A tyrosine on a β-strand, able both to stack against a partner and to form a hydrogen bond, marks one edge of the site considered here. It belongs to an ABM domain-containing protein from Actinomycetes, and the sequence used may be just one domain of that protein.

Target: MSTLVTAELFAQPGRGDDVAQLLLDILGESLKHEGCEDIRILRDQNDPDHVTGLTQWTEAHHYTDYLAWRTERGFTATFEAMLTRPLVLHYYDELYHGQGVAARNEQA

Starting design, a 71-residue minibinder: MSFEERAKTISDPEARAAARRLIRRAARKIPDEAERDRSLRMYFLVIEEFVKHGGSRAALQRFVRELDRLD

In silico complex, binder last:
Amino acid sequence: MSTLVTAELFAQPGRGDDVAQLLLDILGESLKHEGCEDIRILRDQNDPDHVTGLTQWTEAHHYTDYLAWRTERGFTATFEAMLTRPLVLHYYDELYHGQGVAARNEQA
Amino acid sequence: MSFEERAKTISDPEARAAARRLIRRAARKIPDEAERDRSLRMYFLVIEEFVKHGGSRAALQRFVRELDRLD
Repeated sequence: MSTLVTAELFAQPGRGDDVAQLLLDILGESLKHEGCEDIRILRDQNDPDHVTGLTQWTEAHHYTDYLAWRTERGFTATFEAMLTRPLVLHYYDELYHGQGVAARNEQA
Repeated sequence: MSFEERAKTISDPEARAAARRLIRRAARKIPDEAERDRSLRMYFLVIEEFVKHGGSRAALQRFVRELDRLD
């Protein structure tokens, strides 16, 4: 059963692009980490300084191990310097995942 | 809440000991107060997530060991 983890990053005013770019720069390594199944980087349409990593993992411990790995190397402290508050983590069980008609029509 | 007080809220004894060790390490290795505070916030987040979401004891011990080895 996959676990989804959202990591919400609340950048200091005007720093949303810096935070987003930092996430984008590291995606290659993140996608190779044990248990990583999918990553989406999201920007709140109503707040350009609110950036969210929406990530999917085989098990929750894969994300906690990943976060520890990033923290050991000082990466997460770099994010903290750009944020107005500590990053916010939520872990979700995926109850359903489906493909909508619009996604199928895009291929046609 | 101070980080010493926050450590007391960690129910798992091994994780609590790890948190206290990291407070002492940060005091030795990170002289800048703001940088130390940010690092400790992330260390505590990692440890607390291990406790909440079933992180392995081996991964927790590795995390602490790797931080202790960094200069």

All structures and changes in binding described here come from computational prediction, not from experiment.

The target's tyrosine, Y91, lies beside strand residue L89 and loop residue L87. The rest of the site is largely helical, combining L67, small residues such as T64, A68 and T71, and the acidic E72 and E80. The binder meets this surface with helix 3, the following loop and helix 4. In each round a script edits the incumbent, the best design so far, and the variant is compared with it. Edited positions are always the binder's.

The first round makes L45F in helix 3, where the leucine rests against the target's L67, L87 and L89. The variant is a poorer predicted binder, and it cannot be placed on the target with confidence. Phenylalanine is also hydrophobic, so the likely difficulty is shape: a broad, rigid ring may not fit among the target's leucines.

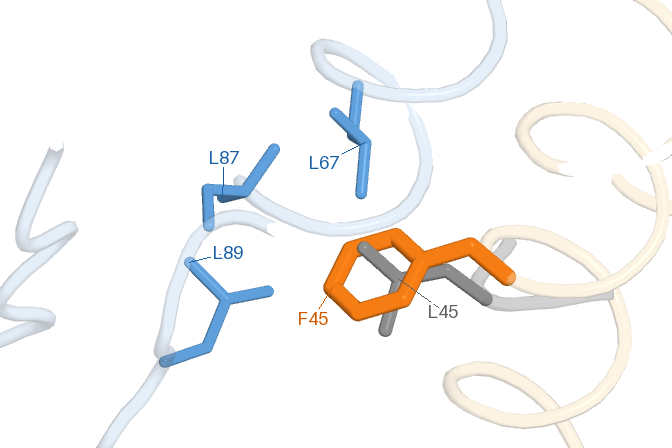
L45F beside target L67, L87 and L89, with the old side chain gray, the new one orange and target residues blue. The close-ups each come from a single predicted structure, whose polar contacts are dashed; the text goes by what most predictions agree on, which may be fewer bonds.

Round 2 repeats L45F against the same leucine patch and adds R25K in helix 2, where the arginine has no consistent contact with the target. This is a much poorer predicted binder, again without a reliable pose. The loss exceeds that of L45F alone, suggesting a cost from R25K that the contacts do not explain.

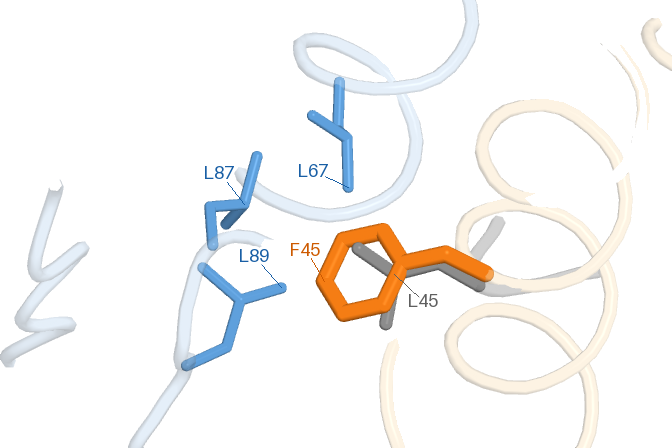
L45F overlaid on the earlier design's pose, with target L67, L87 and L89.

H53F and G54Q come together in round 3, both in the loop after helix 3. The histidine lies against target Y91, and the glycine grazes target H61. A far poorer predicted binder results, with uncertain placement. Phenylalanine lacks histidine's polar groups, and glutamine may resist a backbone turn that glycine allows, but the two effects cannot be separated.

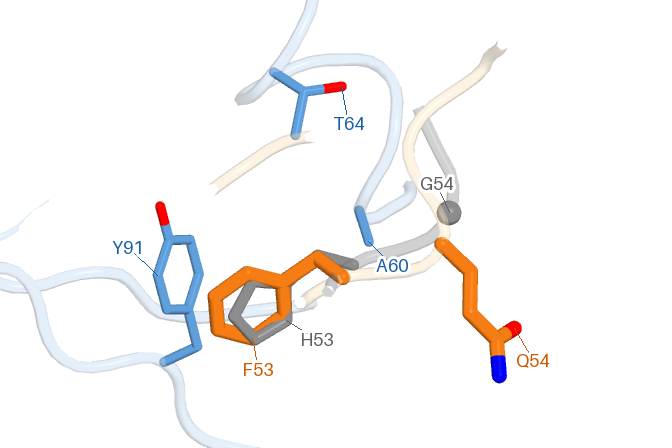
H53F and G54Q with target A60, T64 and Y91.

Round 4 takes E66L and L70M in helix 4. E66 touches the target's E72 despite their like charges, while L70 only brushes it. The pair makes a poorer predicted binder, and no dependable pose emerges. Any relief of repulsion is evidently not enough, perhaps because neither hydrophobic replacement offers a carboxylate a polar partner.

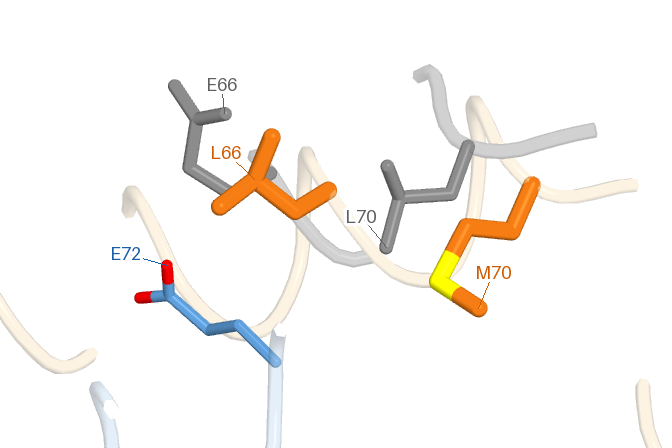
E66L and L70M near target E72.

In round 5, R38L and E49S alter opposite ends of helix 3. R38 lies across target E80 and A81, and E49 touches target L89 while hydrogen-bonding to Y91. The variant is a poorer predicted binder whose position is unresolved. Leucine removes a positive charge near E80, and serine may be too short to reach Y91; either could be responsible.

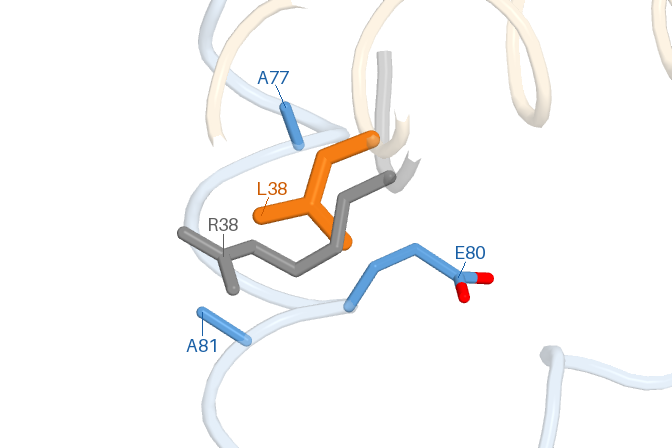
R38L with target A77, E80 and A81.

Round 6 makes R38Q alone, replacing the arginine that covers target E80 and A81. It yields a poorer predicted binder, with no trustworthy pose. Glutamine is polar but shorter and neutral, so it probably complements this acidic edge less well.

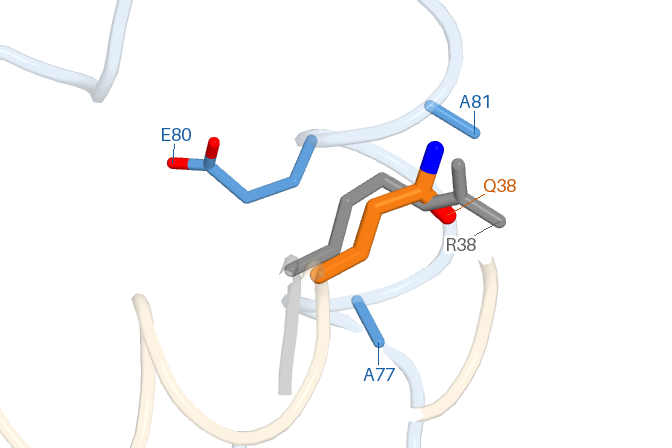
R38Q with target A77, E80 and A81.

Round 7 combines L45A, at the contact with the target's leucine patch, and H53K, at the contact with target Y91. The design is a much poorer predicted binder and finds no convincing placement. Alanine would leave the patch underfilled, while lysine removes the ring beside the tyrosine. How the loss divides between them is unknown.

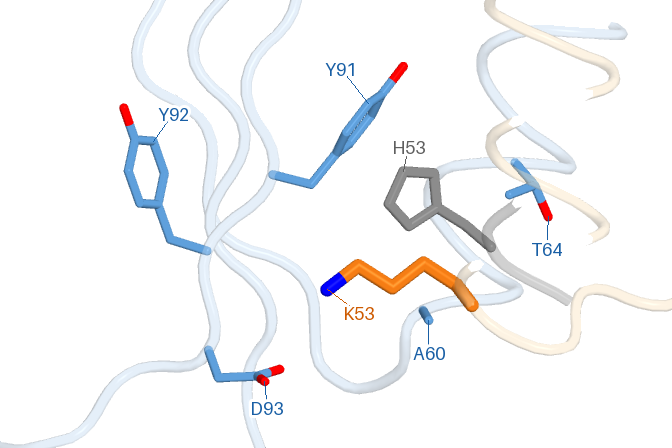
H53K with target A60, T64, Y91, Y92 and D93.

The edit in round 8 is M42E, at a helix 3 methionine that nestles against target T76, E80 and L87. The outcome is a far poorer predicted binder, its pose undetermined. A carboxylate here would plausibly be penalized twice, by partial burial against L87 and by repulsion from E80.

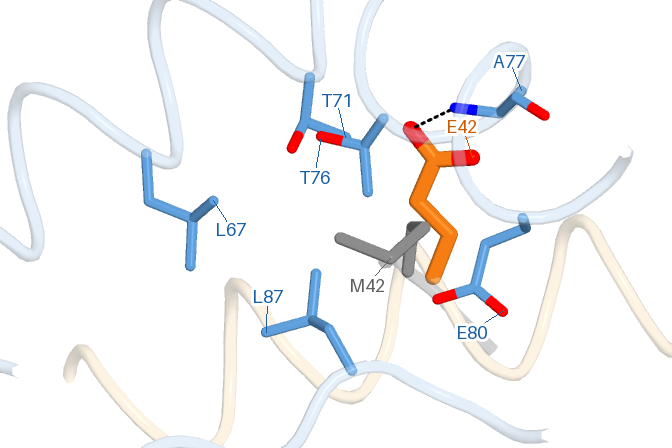
M42E with target L67, T71, T76, A77, E80 and L87.

Round 9 tries R38K, exchanging one basic residue for another over target E80 and A81. The lysine variant is a poorer predicted binder and lacks a secure pose. Since glutamine also falls short, neither polarity nor positive charge seems sufficient. Arginine's reach and flat guanidinium group may be what suits this spot.

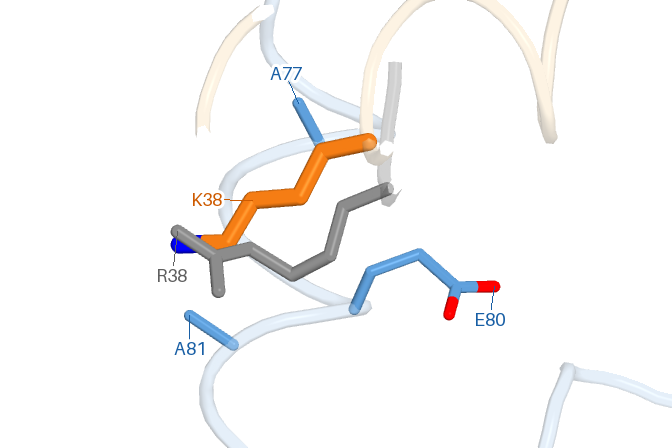
R38K with target A77, E80 and A81.

Round 10 pairs F50I in helix 3 with L70R in helix 4. The phenylalanine sits on target T64 and A68, and the leucine lightly touches target E72. Together they give a much better predicted binder, which becomes the incumbent. I50 only skims T64, whereas R70 lies against E72. A positive charge should suit that glutamate, and a smaller residue at 50 may let the helix settle more comfortably. Neither edit is tested alone, so the gain belongs to the pair.

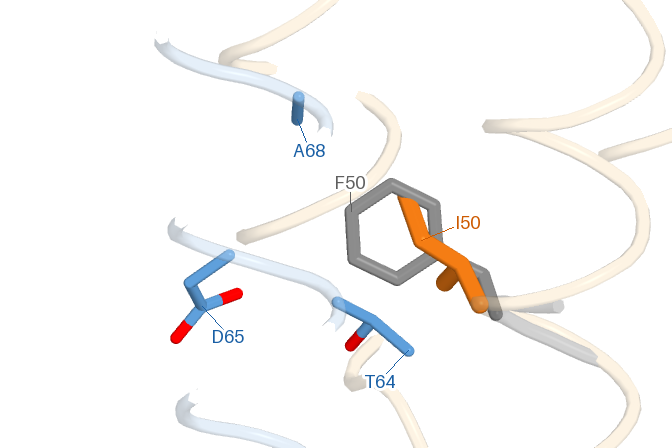
F50I with target T64, D65 and A68.

With I50 and R70 carried forward, round 11 introduces F63K in helix 4, where the ring spans target A68, T71 and E72. This variant is a far poorer predicted binder, and its placement is unreliable. Although lysine could pair with E72, it probably cannot replace the broad nonpolar face that covers the target helix.

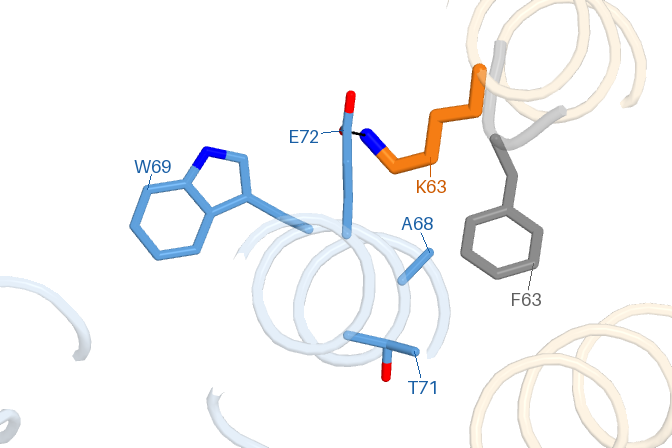
F63K with target A68, W69, T71 and E72.

Round 12 makes Y43E at a helix 3 tyrosine that leans on target T71. A much poorer predicted binder follows. The glutamate hardly reaches T71, so the likely costs are lost aromatic packing and added negative charge facing an already acidic surface.

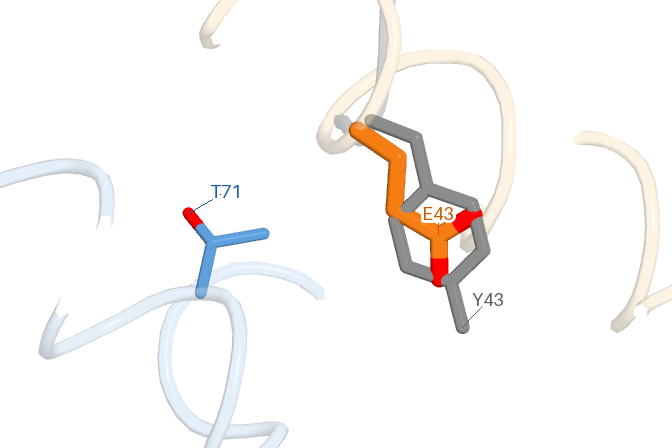
Y43E beside target T71.

I23V, in round 13, shortens a helix 2 residue that has no regular contact with the target. The variant is neither a better nor a poorer predicted binder, and is not kept. Valine likewise stays clear of the target, although the binder's E49 stops packing against target Y91. The fold apparently tolerates one methyl group fewer here.

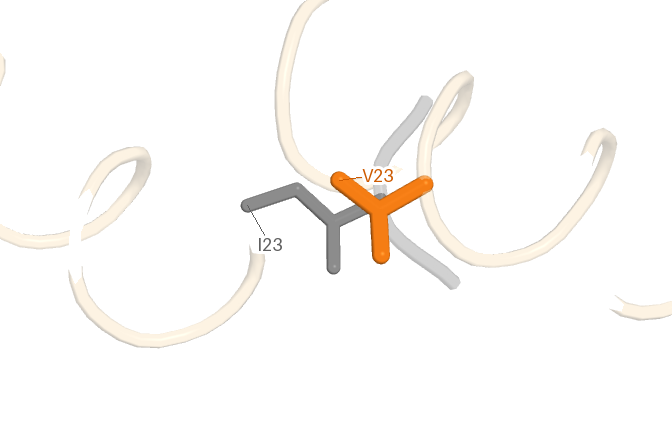
I23V, with no target residue close enough to be drawn.

Round 14 changes neighbors in helix 3 with R38A and S39T. The arginine contacts target E80 and A81, and the serine just reaches target A77. They produce a far poorer predicted binder. A38 only grazes A77 and E80, while T39 keeps the serine's marginal contact. Loss of the arginine is the likelier cause, given rounds 6 and 9, but a contribution from threonine cannot be excluded.

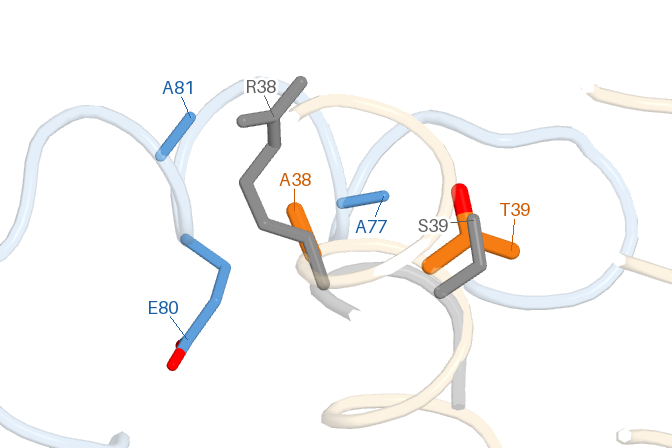
R38A and S39T with target A77, E80 and A81.

Round 15 applies E49N to the glutamate that, in the incumbent, lies against target L89 and Y91 and hydrogen-bonds to the latter. The result is a better predicted binder and the new incumbent. Asparagine gives up L89 but keeps both the packing and the hydrogen bond with Y91. A neutral amide probably makes that bond without the cost of holding a charge beside hydrophobic residues.

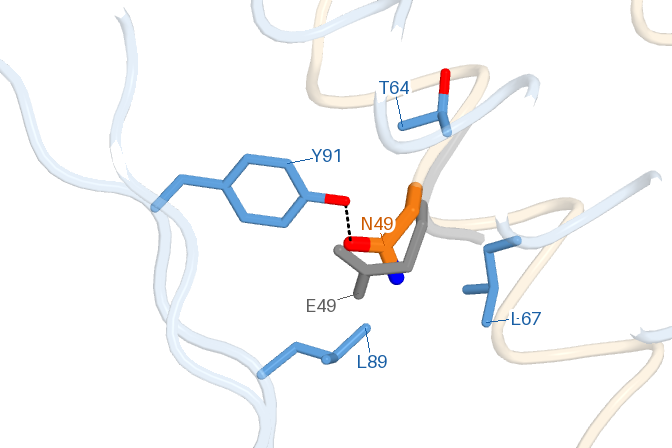
E49N with target T64, L67, L89 and Y91.

On this N49 background, round 16 combines H53Y, at the loop contact with target Y91, and F63N, at the ring covering target A68, T71 and E72. The combination is a much poorer predicted binder. Y53 still meets Y91, but N63 replaces the broad packing with a hydrogen bond to T71.

The surrounding interface also shifts. The binder's G54 and S56 form backbone hydrogen bonds to target T64 and D65, respectively, and its R62 moves against target E72. Meanwhile its E66 draws away from E72, its L67 loses contact there, and R70 loses a hydrogen bond to the E72 backbone. The new polar contacts seem not to repay the lost packing.

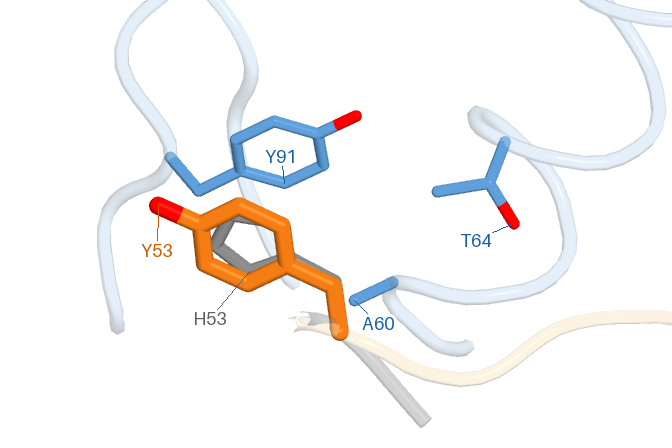
H53Y in round 16, with target A60, T64 and Y91.

Round 17 tests H53Y by itself, again replacing the histidine against target Y91. It is an essentially equivalent predicted binder, so the incumbent stands. Tyrosine preserves the contact, suggesting that either polar ring will serve. This also points to F63N as the source of the previous loss, in agreement with F63K.

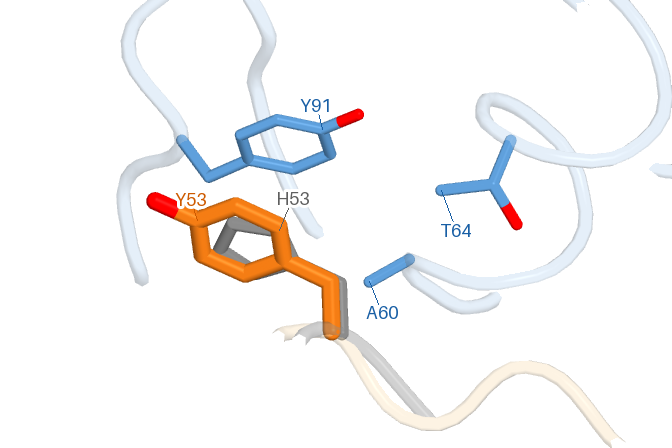
H53Y in round 17, with target A60, T64 and Y91.

Round 18 joins H53Y, beside target Y91, to E66K, at the glutamate that sits close to target E72. As a predicted binder, the variant is about level with the incumbent and is not adopted. Y53 remains on Y91, and K66 touches E72 without the like-charge pairing. That reversing the charge brings no clear gain suggests the repulsion is minor, perhaps because it is solvent-exposed or offset by R70.

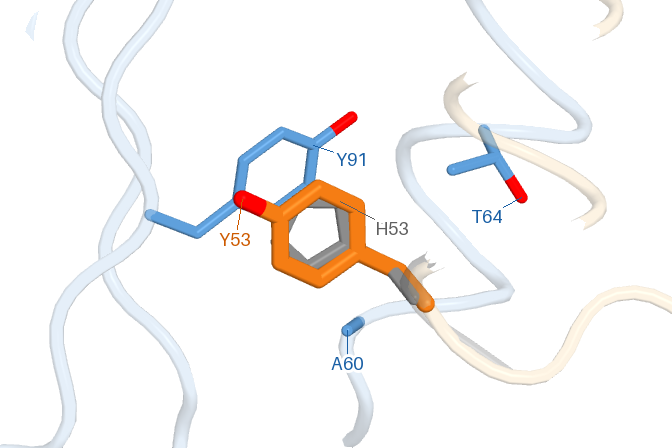
H53Y in round 18, with target A60, T64 and Y91.

Round 19 makes L67V in the binder's helix 4, where the leucine rests on target E72. This gives a comparable predicted binder, leaving the incumbent in place. Valine maintains the contact, so the extra length of leucine appears dispensable.

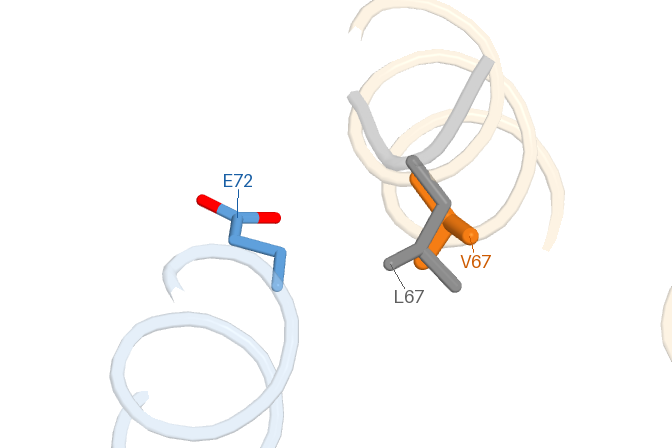
L67V beside target E72.

The best design overall is the incumbent from round 15, carrying E49N, F50I and L70R. It is a far better predicted binder than the starting design, and its interface is modelled with confidence, including a salt bridge from the binder's R41 to target E80.

Final design: MSFEERAKTISDPEARAAARRLIRRAARKIPDEAERDRSLRMYFLVIENIVKHGGSRAALQRFVRELDRRD

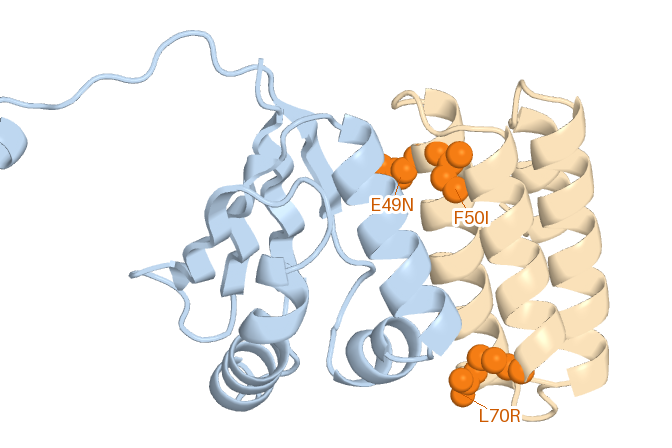
The whole final complex, with the target pale blue, the binder pale orange and side chains that differ from the start as orange spheres.

For this target, the predictions favor a closely fitted nonpolar center. The binder's M42 and L45 cover the target's leucine-rich patch, joined by V46, which is never varied, while aromatic Y43 and F63 lie on the target helix around T71. Charged or small polar replacements at 42, 43 and 63 are best avoided, as is phenylalanine at 45.

At the edges, the predictions favor specific polar partners. Near target E80, binder position 38 prefers arginine, even over lysine. Target Y91 is best served by a neutral hydrogen-bonding asparagine at 49 and a polar ring, histidine or tyrosine, at 53. Arginine at 70, facing target E72, and the smaller isoleucine at 50 are favored as a pair. There is more freedom at binder position 66, which accepts either charge, and at 23 and 67, which accept valine. Throughout, a new hydrogen bond or complementary charge appears to be a poor trade for well-fitted packing.